Interviewer: What is the target?

Designer: HypA, a hydrogenase maturation factor from a Thorarchaeota archaeon. The binder is a nanobody, and all structures and binding changes here are computed, not measured.

Interviewer: The target sequence is MHEFSAACSIVDAALEGAKGHDIKRITSVNIDLGEFTFLIPEQLAFNFEIASQNTILEGAELKISPVKGRLLCSECGYEGEVEPDPDVPEQIAMFAPMKCPKCGSSATEITGGKEFVITNIEAEVAT

The starting nanobody is QVQLVESGGGLVQAGGSLRLSCAASGRGFIIYNMGWFRQAPGKEREFVAAINWNDGSTYYADSVKGRFTISRDNAKNTVYLQMNSLKPEDTAVYYCAAKILERDGFKFTPRDYWGQGTQVTVSS

Co-folded model of the target and the binder:
């Protein structure tokens, strides 16, 4: 399951970030999550709960800030939001260029929605 | 940073078989999907087959259903394409492709990787 592997990576990154600090436990992790990562927020949060067990993240909240897809079309000049096409199988969509929602051209660039980053970690420090 | 290394291409007579392999190597990455595309001379690159890395679900182009089988070895980060009952129209350069998530600190970067391609030639 994609979300479980991603959740484990979030836990690993948070644990690495806590090294060298006297941290008692981590209480929350904030991430920005773009639509074009194709990670489902609810599934990611569920798998984070599982992956955080028996670590200093156990019981921590995964706070997900969704980021809308954005596209620039070089043919017609459209610049704006775009959504992934739910009818295209992920296995095909992963390598096809997004079509412009205004003109249908494949001459496009995704300018937002690929974010996957921990933006904040809240923790209880010792003493 | 990930490298895809393809192998197994070659020349085969119609009705024959070939097995393509593609291994992903590197560190700090998660494979989401791997698959195969092909491009014949003068044609656009077309989808052949793909496999979801975690649950093993597969998807095939209509032109290869029943003849080609995609599979994976999770331990070796390797995808395979078993090509049976090959036809002259299967002649193409076959490209391995992968959707991969790479970690660098607190940033996780989705990346699409392509192999260099391997030639498959099916003689009549």
């Amino acid at each position: 399951m994609h979300e479980f592997s991603a959740a484990c990576s979030i836990v690993d990154a948070a644990l690495e970030g806590a090294k060298g600090h006297d941290i008692k436990r981590i209480t929350s992790v904030n991430i920005d999550l773009g639509e074009f990562t194709f990670l489902i927020p609810e599934q990611l949060a569920f798998n984070f709960e599982i992956a955080s067990q028996n670590t200093i993240l156990e019981g921590a909240e995964l706070k997900i800030s969704p980021v809308k897809g954005r596209l620039l079309c070089s043919e017609c000049g459209y610049e704006g939001e775009v959504e992934p096409d739910p009818d295209v199988p992920e296995q095909i969509a992963m390598f096809a260029p997004m079509k412009c929602p205004k003109c249908g051209s494949s001459a496009t660039e995704i300018t937002g929605g690929k974010e996957f980053v921990i933006t904040n970690i809240e923790a209880e420090v010792a003493t | 940073q990930v490298q895809l290394v393809e192998s197994g291409g070659g020349l085969v007579q119609a009705g024959g078989s070939l097995r393509l392999s593609c291994a992903a190597s590197g560190r700090g990455f998660i494979i989401y999907n791997m698959g195969w595309f092909r491009q014949a001379p003068g044609k656009e690159r077309e989808f052949v087959a793909a496999i979801n890395w975690n649950d093993g679900s597969t998807y095939y182009a209509d032109s290869v259903k029943g003849r080609f089988t995609i599979s994976r070895d999770n331990a070796k980060n390797t995808v395979y394409l078993q090509m049976n009952s090959l036809k002259p129209e299967d002649t193409a350069v076959y490209y391995c492709a992968a959707k991969i998530l790479e970690r660098d600190g607190f940033k996780f970067t989705p990346r699409d990787y392509w192999g260099q391609g391997t030639q498959v030639t099916v003689s009549s």

Numbering runs sequentially along each chain. Where is the site?

Designer: It spans the target's N-terminal helix, a helical stretch from Gln91 to Phe95, and the strand around Phe116. Each step is compared with the baseline, the best design so far.

Interviewer: In CDR3, Gly105 grazes target Ala13. Does G105S improve predicted binding?

Designer: No, it is predicted to bind worse, with no reliable pose. The loop may need glycine's flexibility.

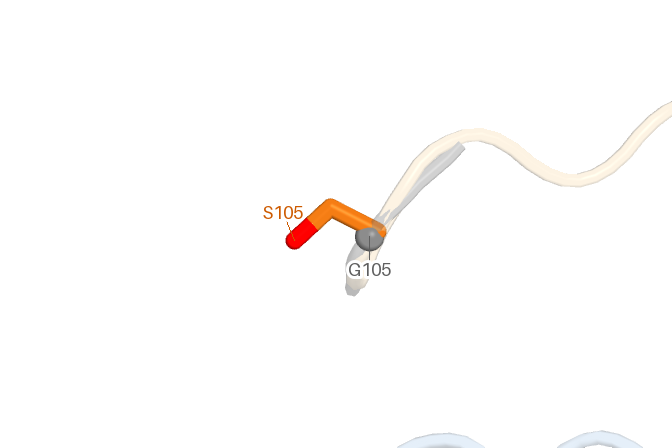
G105S, with no target residue near enough to draw; close-ups show old side chains in gray, new ones in orange and target residues in blue. Here and below, any dashes link polar atoms that lie close in one sampled model; the text follows the consensus of the predictions, so the two can differ.

Interviewer: Next come F106M, F108M and Y113H in CDR3. Both phenylalanines lie between the target's first helix and its strand, making backbone hydrogen bonds to Ile118 and Phe116 respectively. Tyr113 has no steady contact. Would dropping this variant mean missing a better binder?

Designer: No, predicted binding declines and the pose is uncertain. Flexible methionines may fill that groove less well, but the mutations can't be separated.

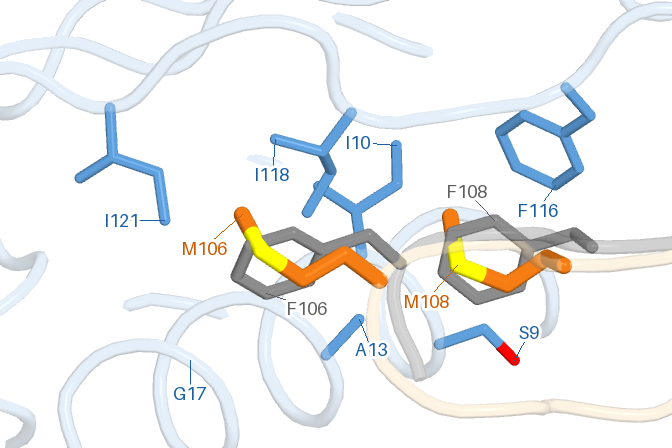
F106M and F108M near target Ala13, Phe116 and Ile118.

Interviewer: Take Y32I in CDR1 with L101F, G105A and P110V in CDR3. The old residues touch target His2 and Phe116 and brush Ala13 and Lys114, respectively. Is this variant stronger?

Designer: No, weaker in the prediction, with no dependable placement. Losing Gly105 again is one possible cause.

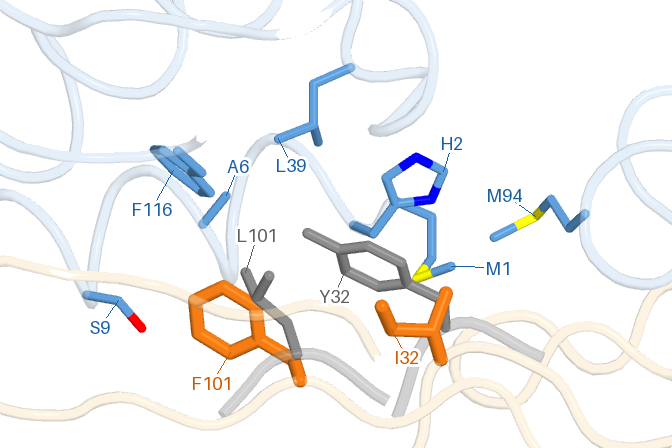
Y32I and L101F near target His2, Leu39 and Phe116.

Interviewer: Does Y113D alone help? That CDR3 tyrosine has no lasting hold on the target.

Designer: No, modelled binding is worse and the pose unresolved. Contacts don't explain it; the ring may support the nanobody's own loop.

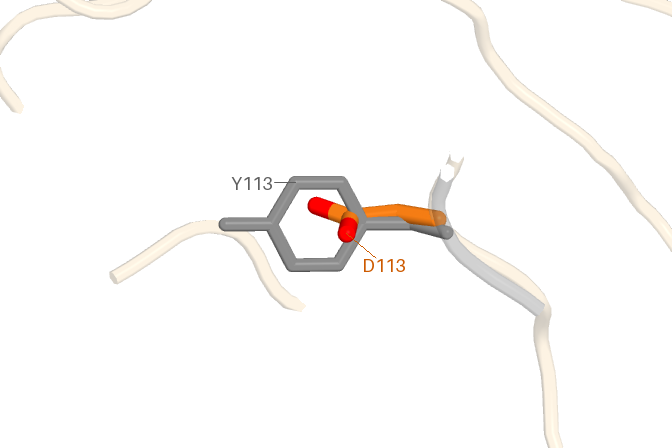
Y113D, with no target residue close enough to show.

Interviewer: Y59I in CDR2 comes with A97N and R103H in CDR3. Tyr59 meets target Pro89 and Ile92, Ala97 meets Phe95, and Arg103 touches Ala13 and pairs with Glu16. Would I miss anything by dropping it?

Designer: No, computed binding falls, and no convincing complex emerges. Weakening a salt bridge or putting a polar group against Phe95 could each hurt.

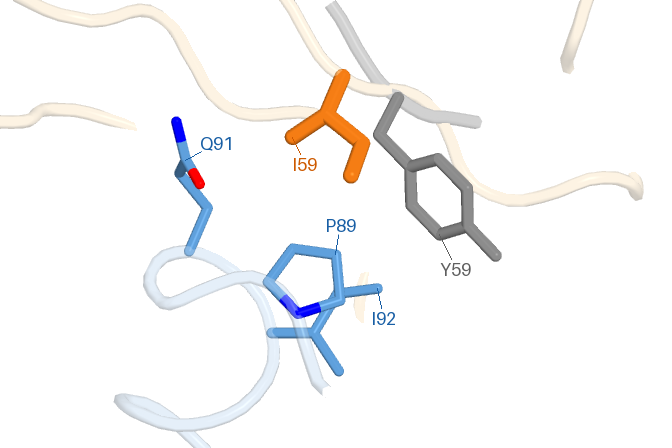
Y59I near target Pro89, Gln91 and Ile92.

Interviewer: Consider Y32F and N33V in CDR1 with D112E in CDR3. Tyr32 rests on target His2, Asn33 on Met94, and Asp112 skims Met94. Is that stronger?

Designer: Yes, it is predicted to be stronger and becomes the baseline. Phe32 meets target Met94, Val33 contacts Gln91, Met94 and Phe95, and Glu112 reaches Phe95. Less polar CDR1 side chains probably suit this greasy patch, though the credit is shared.

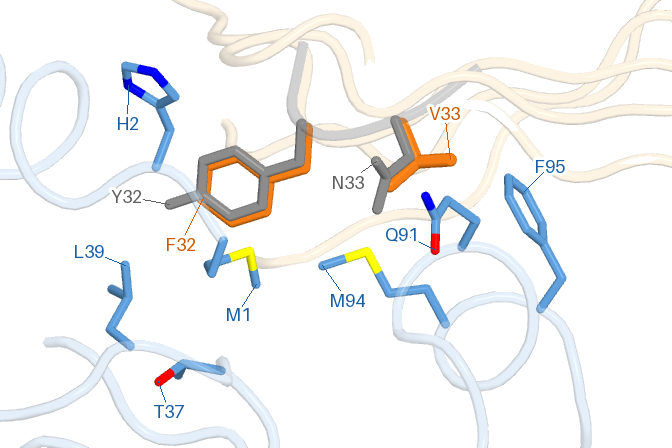
Y32F and N33V near target His2, Gln91, Met94 and Phe95.

Interviewer: V33T and E112D alter two of those new contacts, while F108Y changes the ring against target Ser9, Ile10, Phe116 and Ile118. Does binding go up?

Designer: No, it is predicted to be far worse, with no trustworthy pose. Hydroxyls at two largely nonpolar contacts may be costly, as may the shorter acid.

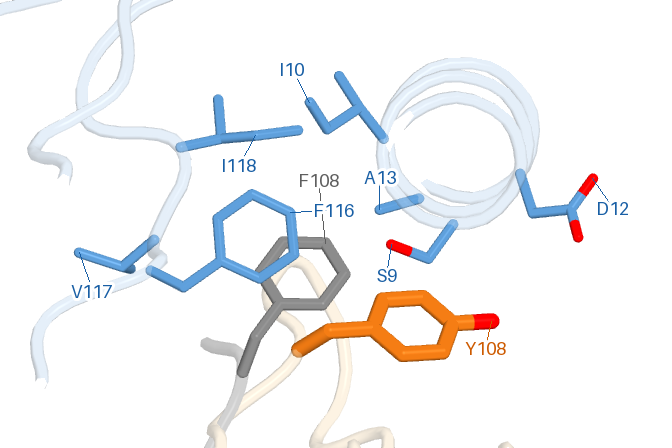
F108Y near target Ser9, Ile10, Phe116 and Ile118.

Interviewer: In CDR1, Ile30 leans on target Ser5. I'm tempted to drop I30F. Would I lose a better binder?

Designer: No, predicted binding declines. The ring reaches target Ser9 as well as Ser5, but these small polar residues probably offer it little.

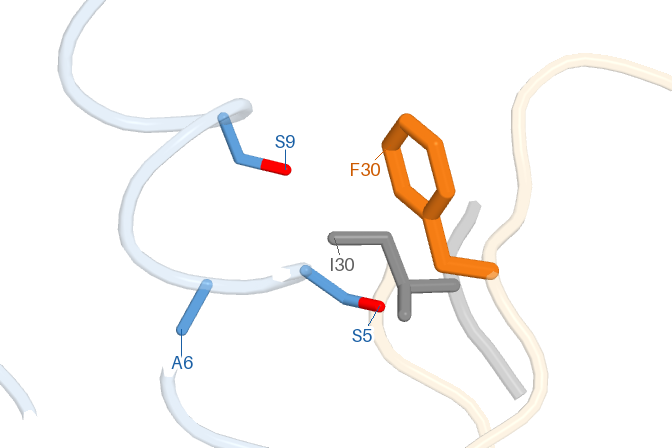
I30F near target Ser5, Ala6 and Ser9.

Interviewer: Ser57 in CDR2 hydrogen-bonds to target Gln91. Is S57L stronger?

Designer: No, it is modelled as equivalent, so serine stays. Leucine finds no steady partner, while binder Trp114 picks up target Phe95. The serine's bond seems dispensable, or its loss is offset.

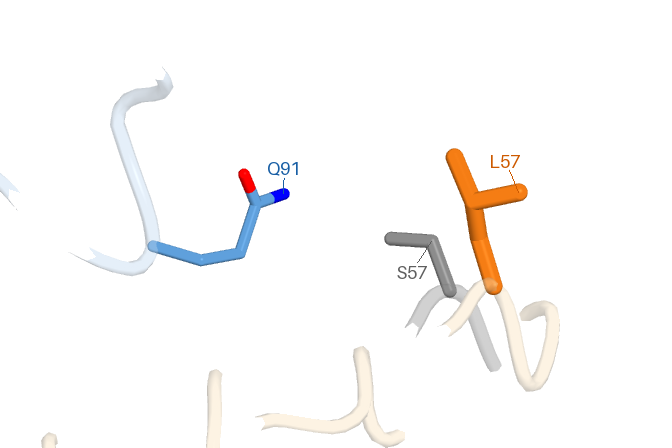
S57L near target Gln91.

Interviewer: Lys99 in CDR3 lies against target Met94 and Phe95 and hydrogen-bonds to the Met94 backbone. Does K99A improve binding?

Designer: Yes, predicted binding rises greatly, and this is the new baseline. Alanine keeps both packing partners, and binder Trp114 settles onto Phe95. A long, charged side chain probably costs more in this hydrophobic spot than its hydrogen bond repays.

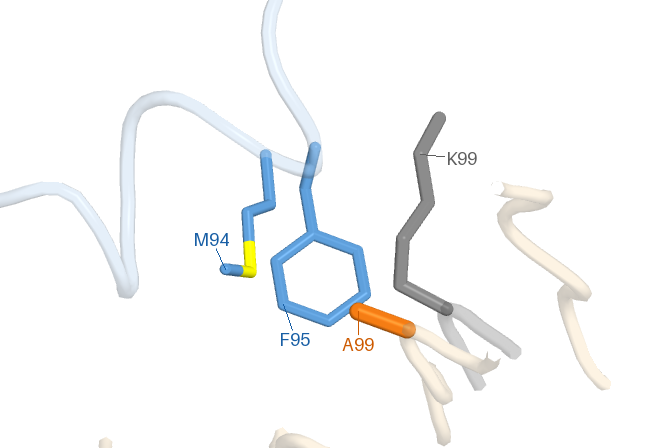
K99A near target Met94 and Phe95.

Interviewer: Now A98T, L101Y, K107R and F108L, all in CDR3. Ala98 grazes target Phe95, Leu101 touches Phe116, Lys107 brushes Phe116 and Val117, and Phe108 spans helix and strand. Would skipping this forfeit a gain?

Designer: No, computed binding drops steeply. Tyr101 adds target Thr37 and Arg107 rests on Val117, but Leu108 loses Ile10, Ala13 and Ile118. Hydrogen bonds to target His2 and Gln91 also go. An underfilled groove is a plausible cause, though not an isolated one.

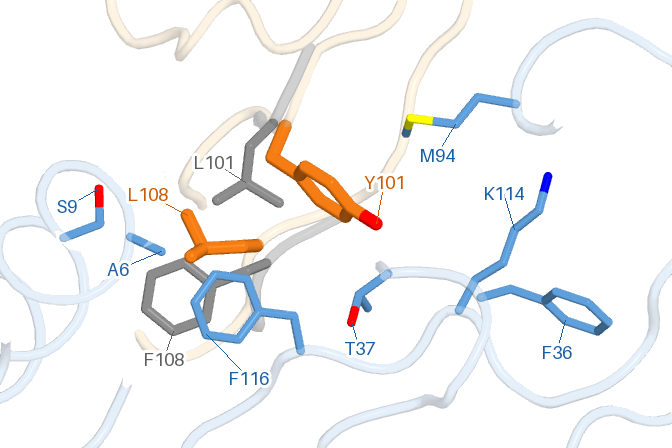
F108L and L101Y near target Ser9, Thr37 and Phe116.

Interviewer: Pro110 in CDR3 only skirts target Thr37 and Lys114. Is P110L stronger than the baseline?

Designer: Yes, stronger by prediction, and it carries forward. Leucine nestles against target Thr37, Phe38 and Met94 and makes a backbone hydrogen bond with Lys114. Unlike proline, it has a backbone NH, which may extend the pairing along the strand. Binder Lys107 also gains strand contacts, although Phe108 loses target Ile10.

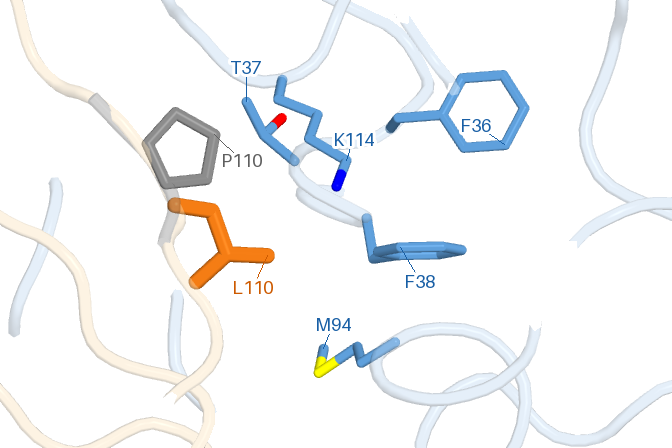
P110L near target Thr37, Phe38, Met94 and Lys114.

Interviewer: Lys107 now lies on target Glu115 and Val117. Does K107R alone help?

Designer: No, predicted binding stays about the same, so lysine remains. Arginine adds a salt bridge to Glu115, but swapping one positive charge for another may bring little net benefit.

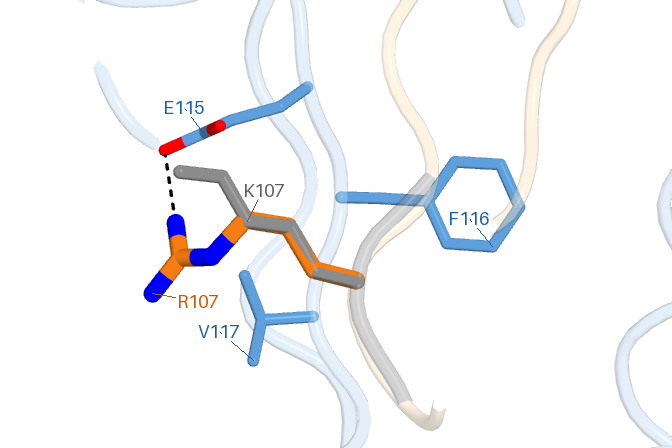
K107R near target Glu115, Phe116 and Val117.

Interviewer: Next are F32L, N54I and A99V. Phe32 touches target His2 and Leu39, with a backbone bond to His2. Asn54 in CDR2 bonds to the Met1 backbone, and Ala99 meets Met94 and Phe95. Would leaving this out cost me anything?

Designer: No, modelled binding is far worse. Leu32 loses steady contact, Ile54 touches Met1 and His2 without the hydrogen bond, and binder Asn52 lets go of His2 and Gln91. Val99 keeps its partners. I suspect a loosened grip on the target's N-terminus.

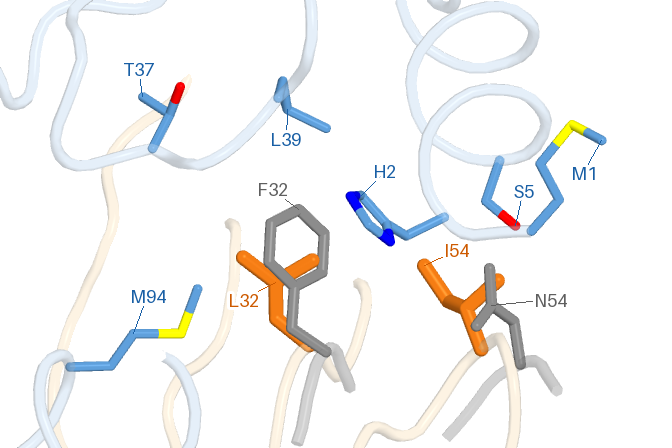
N54I and F32L near target Met1, His2 and Leu39.

Interviewer: Asn52 in CDR2 touches target His2 and hydrogen-bonds to Gln91. Is N52D stronger?

Designer: No, it is predicted to be equivalent and isn't kept. Aspartate bonds to both, but sits near target Glu90, whose like charge may cancel the benefit.

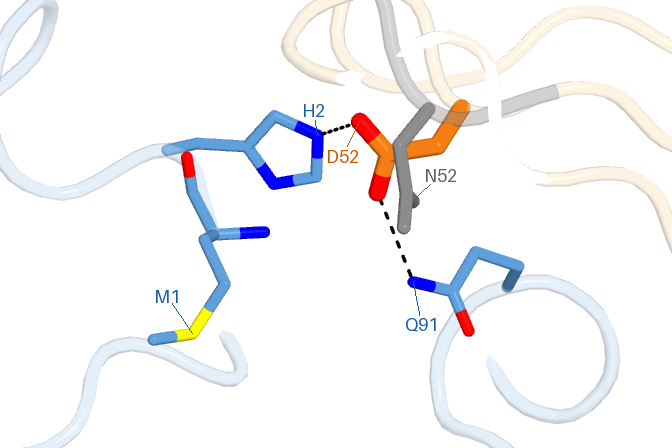
N52D near target Met1, His2 and Gln91.

Interviewer: Now N52D and K107R join A50V and N54S in CDR2. Ala50 hardly reaches target Gln91, and Asn54 holds Met1. Does the combination bind better?

Designer: Yes, predicted binding goes up, and all four enter the baseline. Val50 packs against target Gln91 and Phe95, Ser54 preserves the Met1 bond, Asp52 bonds to His2 and Gln91, and Arg107 pairs with Glu115. Binder Tyr59 also bonds to Gln91. Since N52D and K107R were neutral alone, the gain may come from the other two or from the combination.

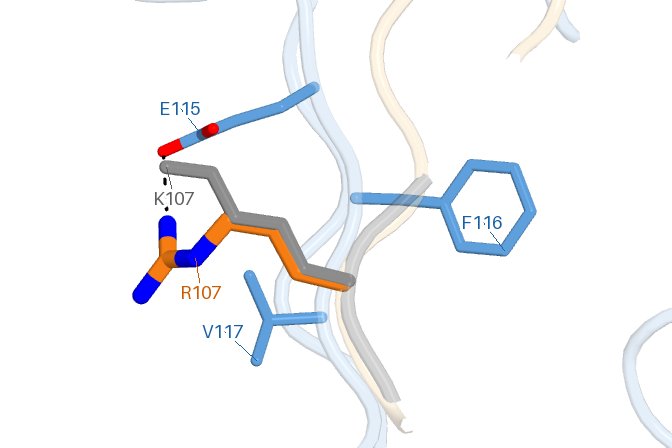
K107R near target Glu115, Phe116 and Val117.

Interviewer: Leu101 in CDR3 sits against target Ala6 and Phe116. If I drop L101R, do I miss a better binder?

Designer: No, expected binding declines. Arginine keeps those neighbors and bonds to target Ser5, but the binder loses its Met1 hydrogen bond and its contacts with Leu39 and Gly17. A long, charged residue probably fits this nonpolar spot poorly.

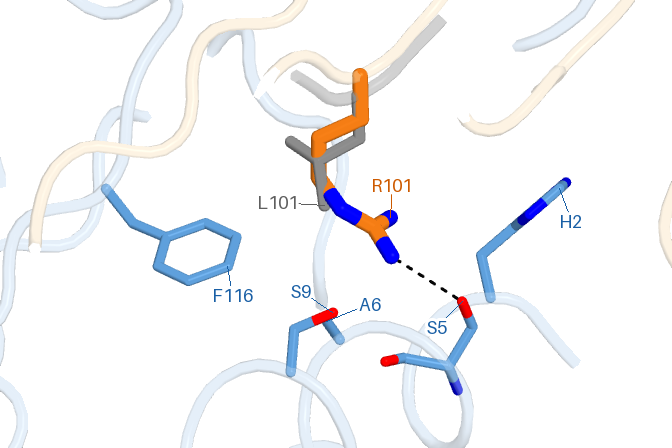
L101R near target Ser5, Ala6 and Phe116.

Interviewer: Phe106 in CDR3 covers target Ala13, Gly17, Ile118 and Ile121, with a backbone bond to Ile118. Is F106L stronger?

Designer: No, equivalent in the prediction, so phenylalanine stays. Leucine keeps only the packing and backbone bond with Ile118, suggesting those matter more than the ring's wider reach.

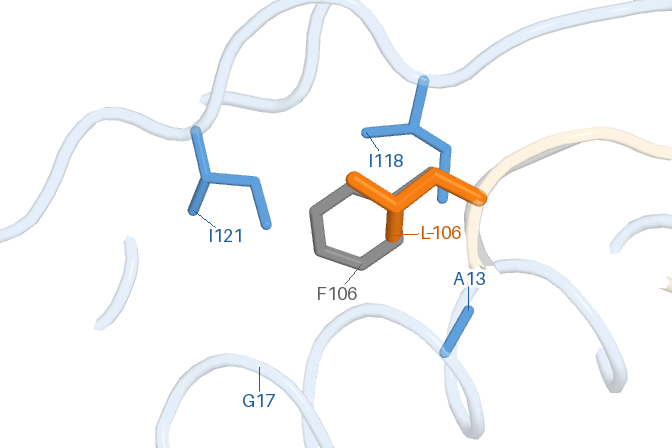
F106L near target Ala13, Gly17, Ile118 and Ile121.

Interviewer: Which design is best overall?

Designer: The one combining Y32F, N33V, A50V, N52D, N54S, K99A, K107R, P110L and D112E. It is predicted to bind far better than the start, with a confidently modelled interface.

Its sequence is QVQLVESGGGLVQAGGSLRLSCAASGRGFIIFVMGWFRQAPGKEREFVAVIDWSDGSTYYADSVKGRFTISRDNAKNTVYLQMNSLKPEDTAVYYCAAAILERDGFRFTLREYWGQGTQVTVSS

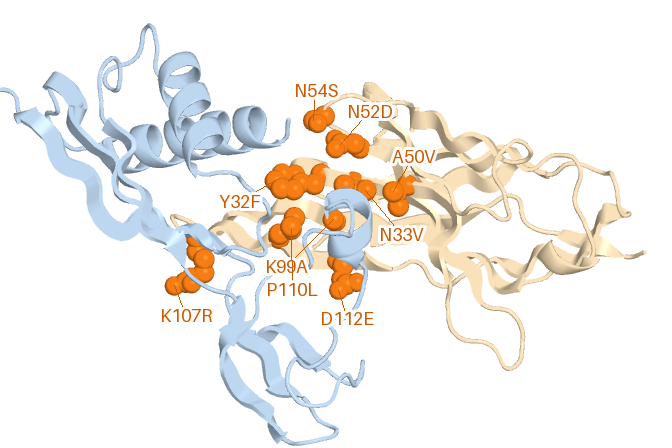
The final complex, with the target pale blue, the binder pale orange and the changed side chains as orange spheres.

Interviewer: What does this target want from a binder?

Designer: The predictions favor compact nonpolar side chains around target Met94 and Phe95, especially alanine at binder position 99, alongside Val33 and Val50. They favor CDR3 pairing with the target strand through the backbones of 106, 108 and 110, with phenylalanine or leucine at 106, leucine at 110 and probably phenylalanine at 108. Near target Met1, His2 and Gln91, the best design uses Phe32 and small hydrogen-bonding residues at 52 and 54, while Arg103 and Arg107 meet the target's glutamates.

They disfavor long, charged residues at binder positions 99 and 101, an aromatic ring at 30, serine in place of Gly105 and aspartate in place of Tyr113. An added salt bridge or hydrogen bond does not by itself ensure a predicted gain.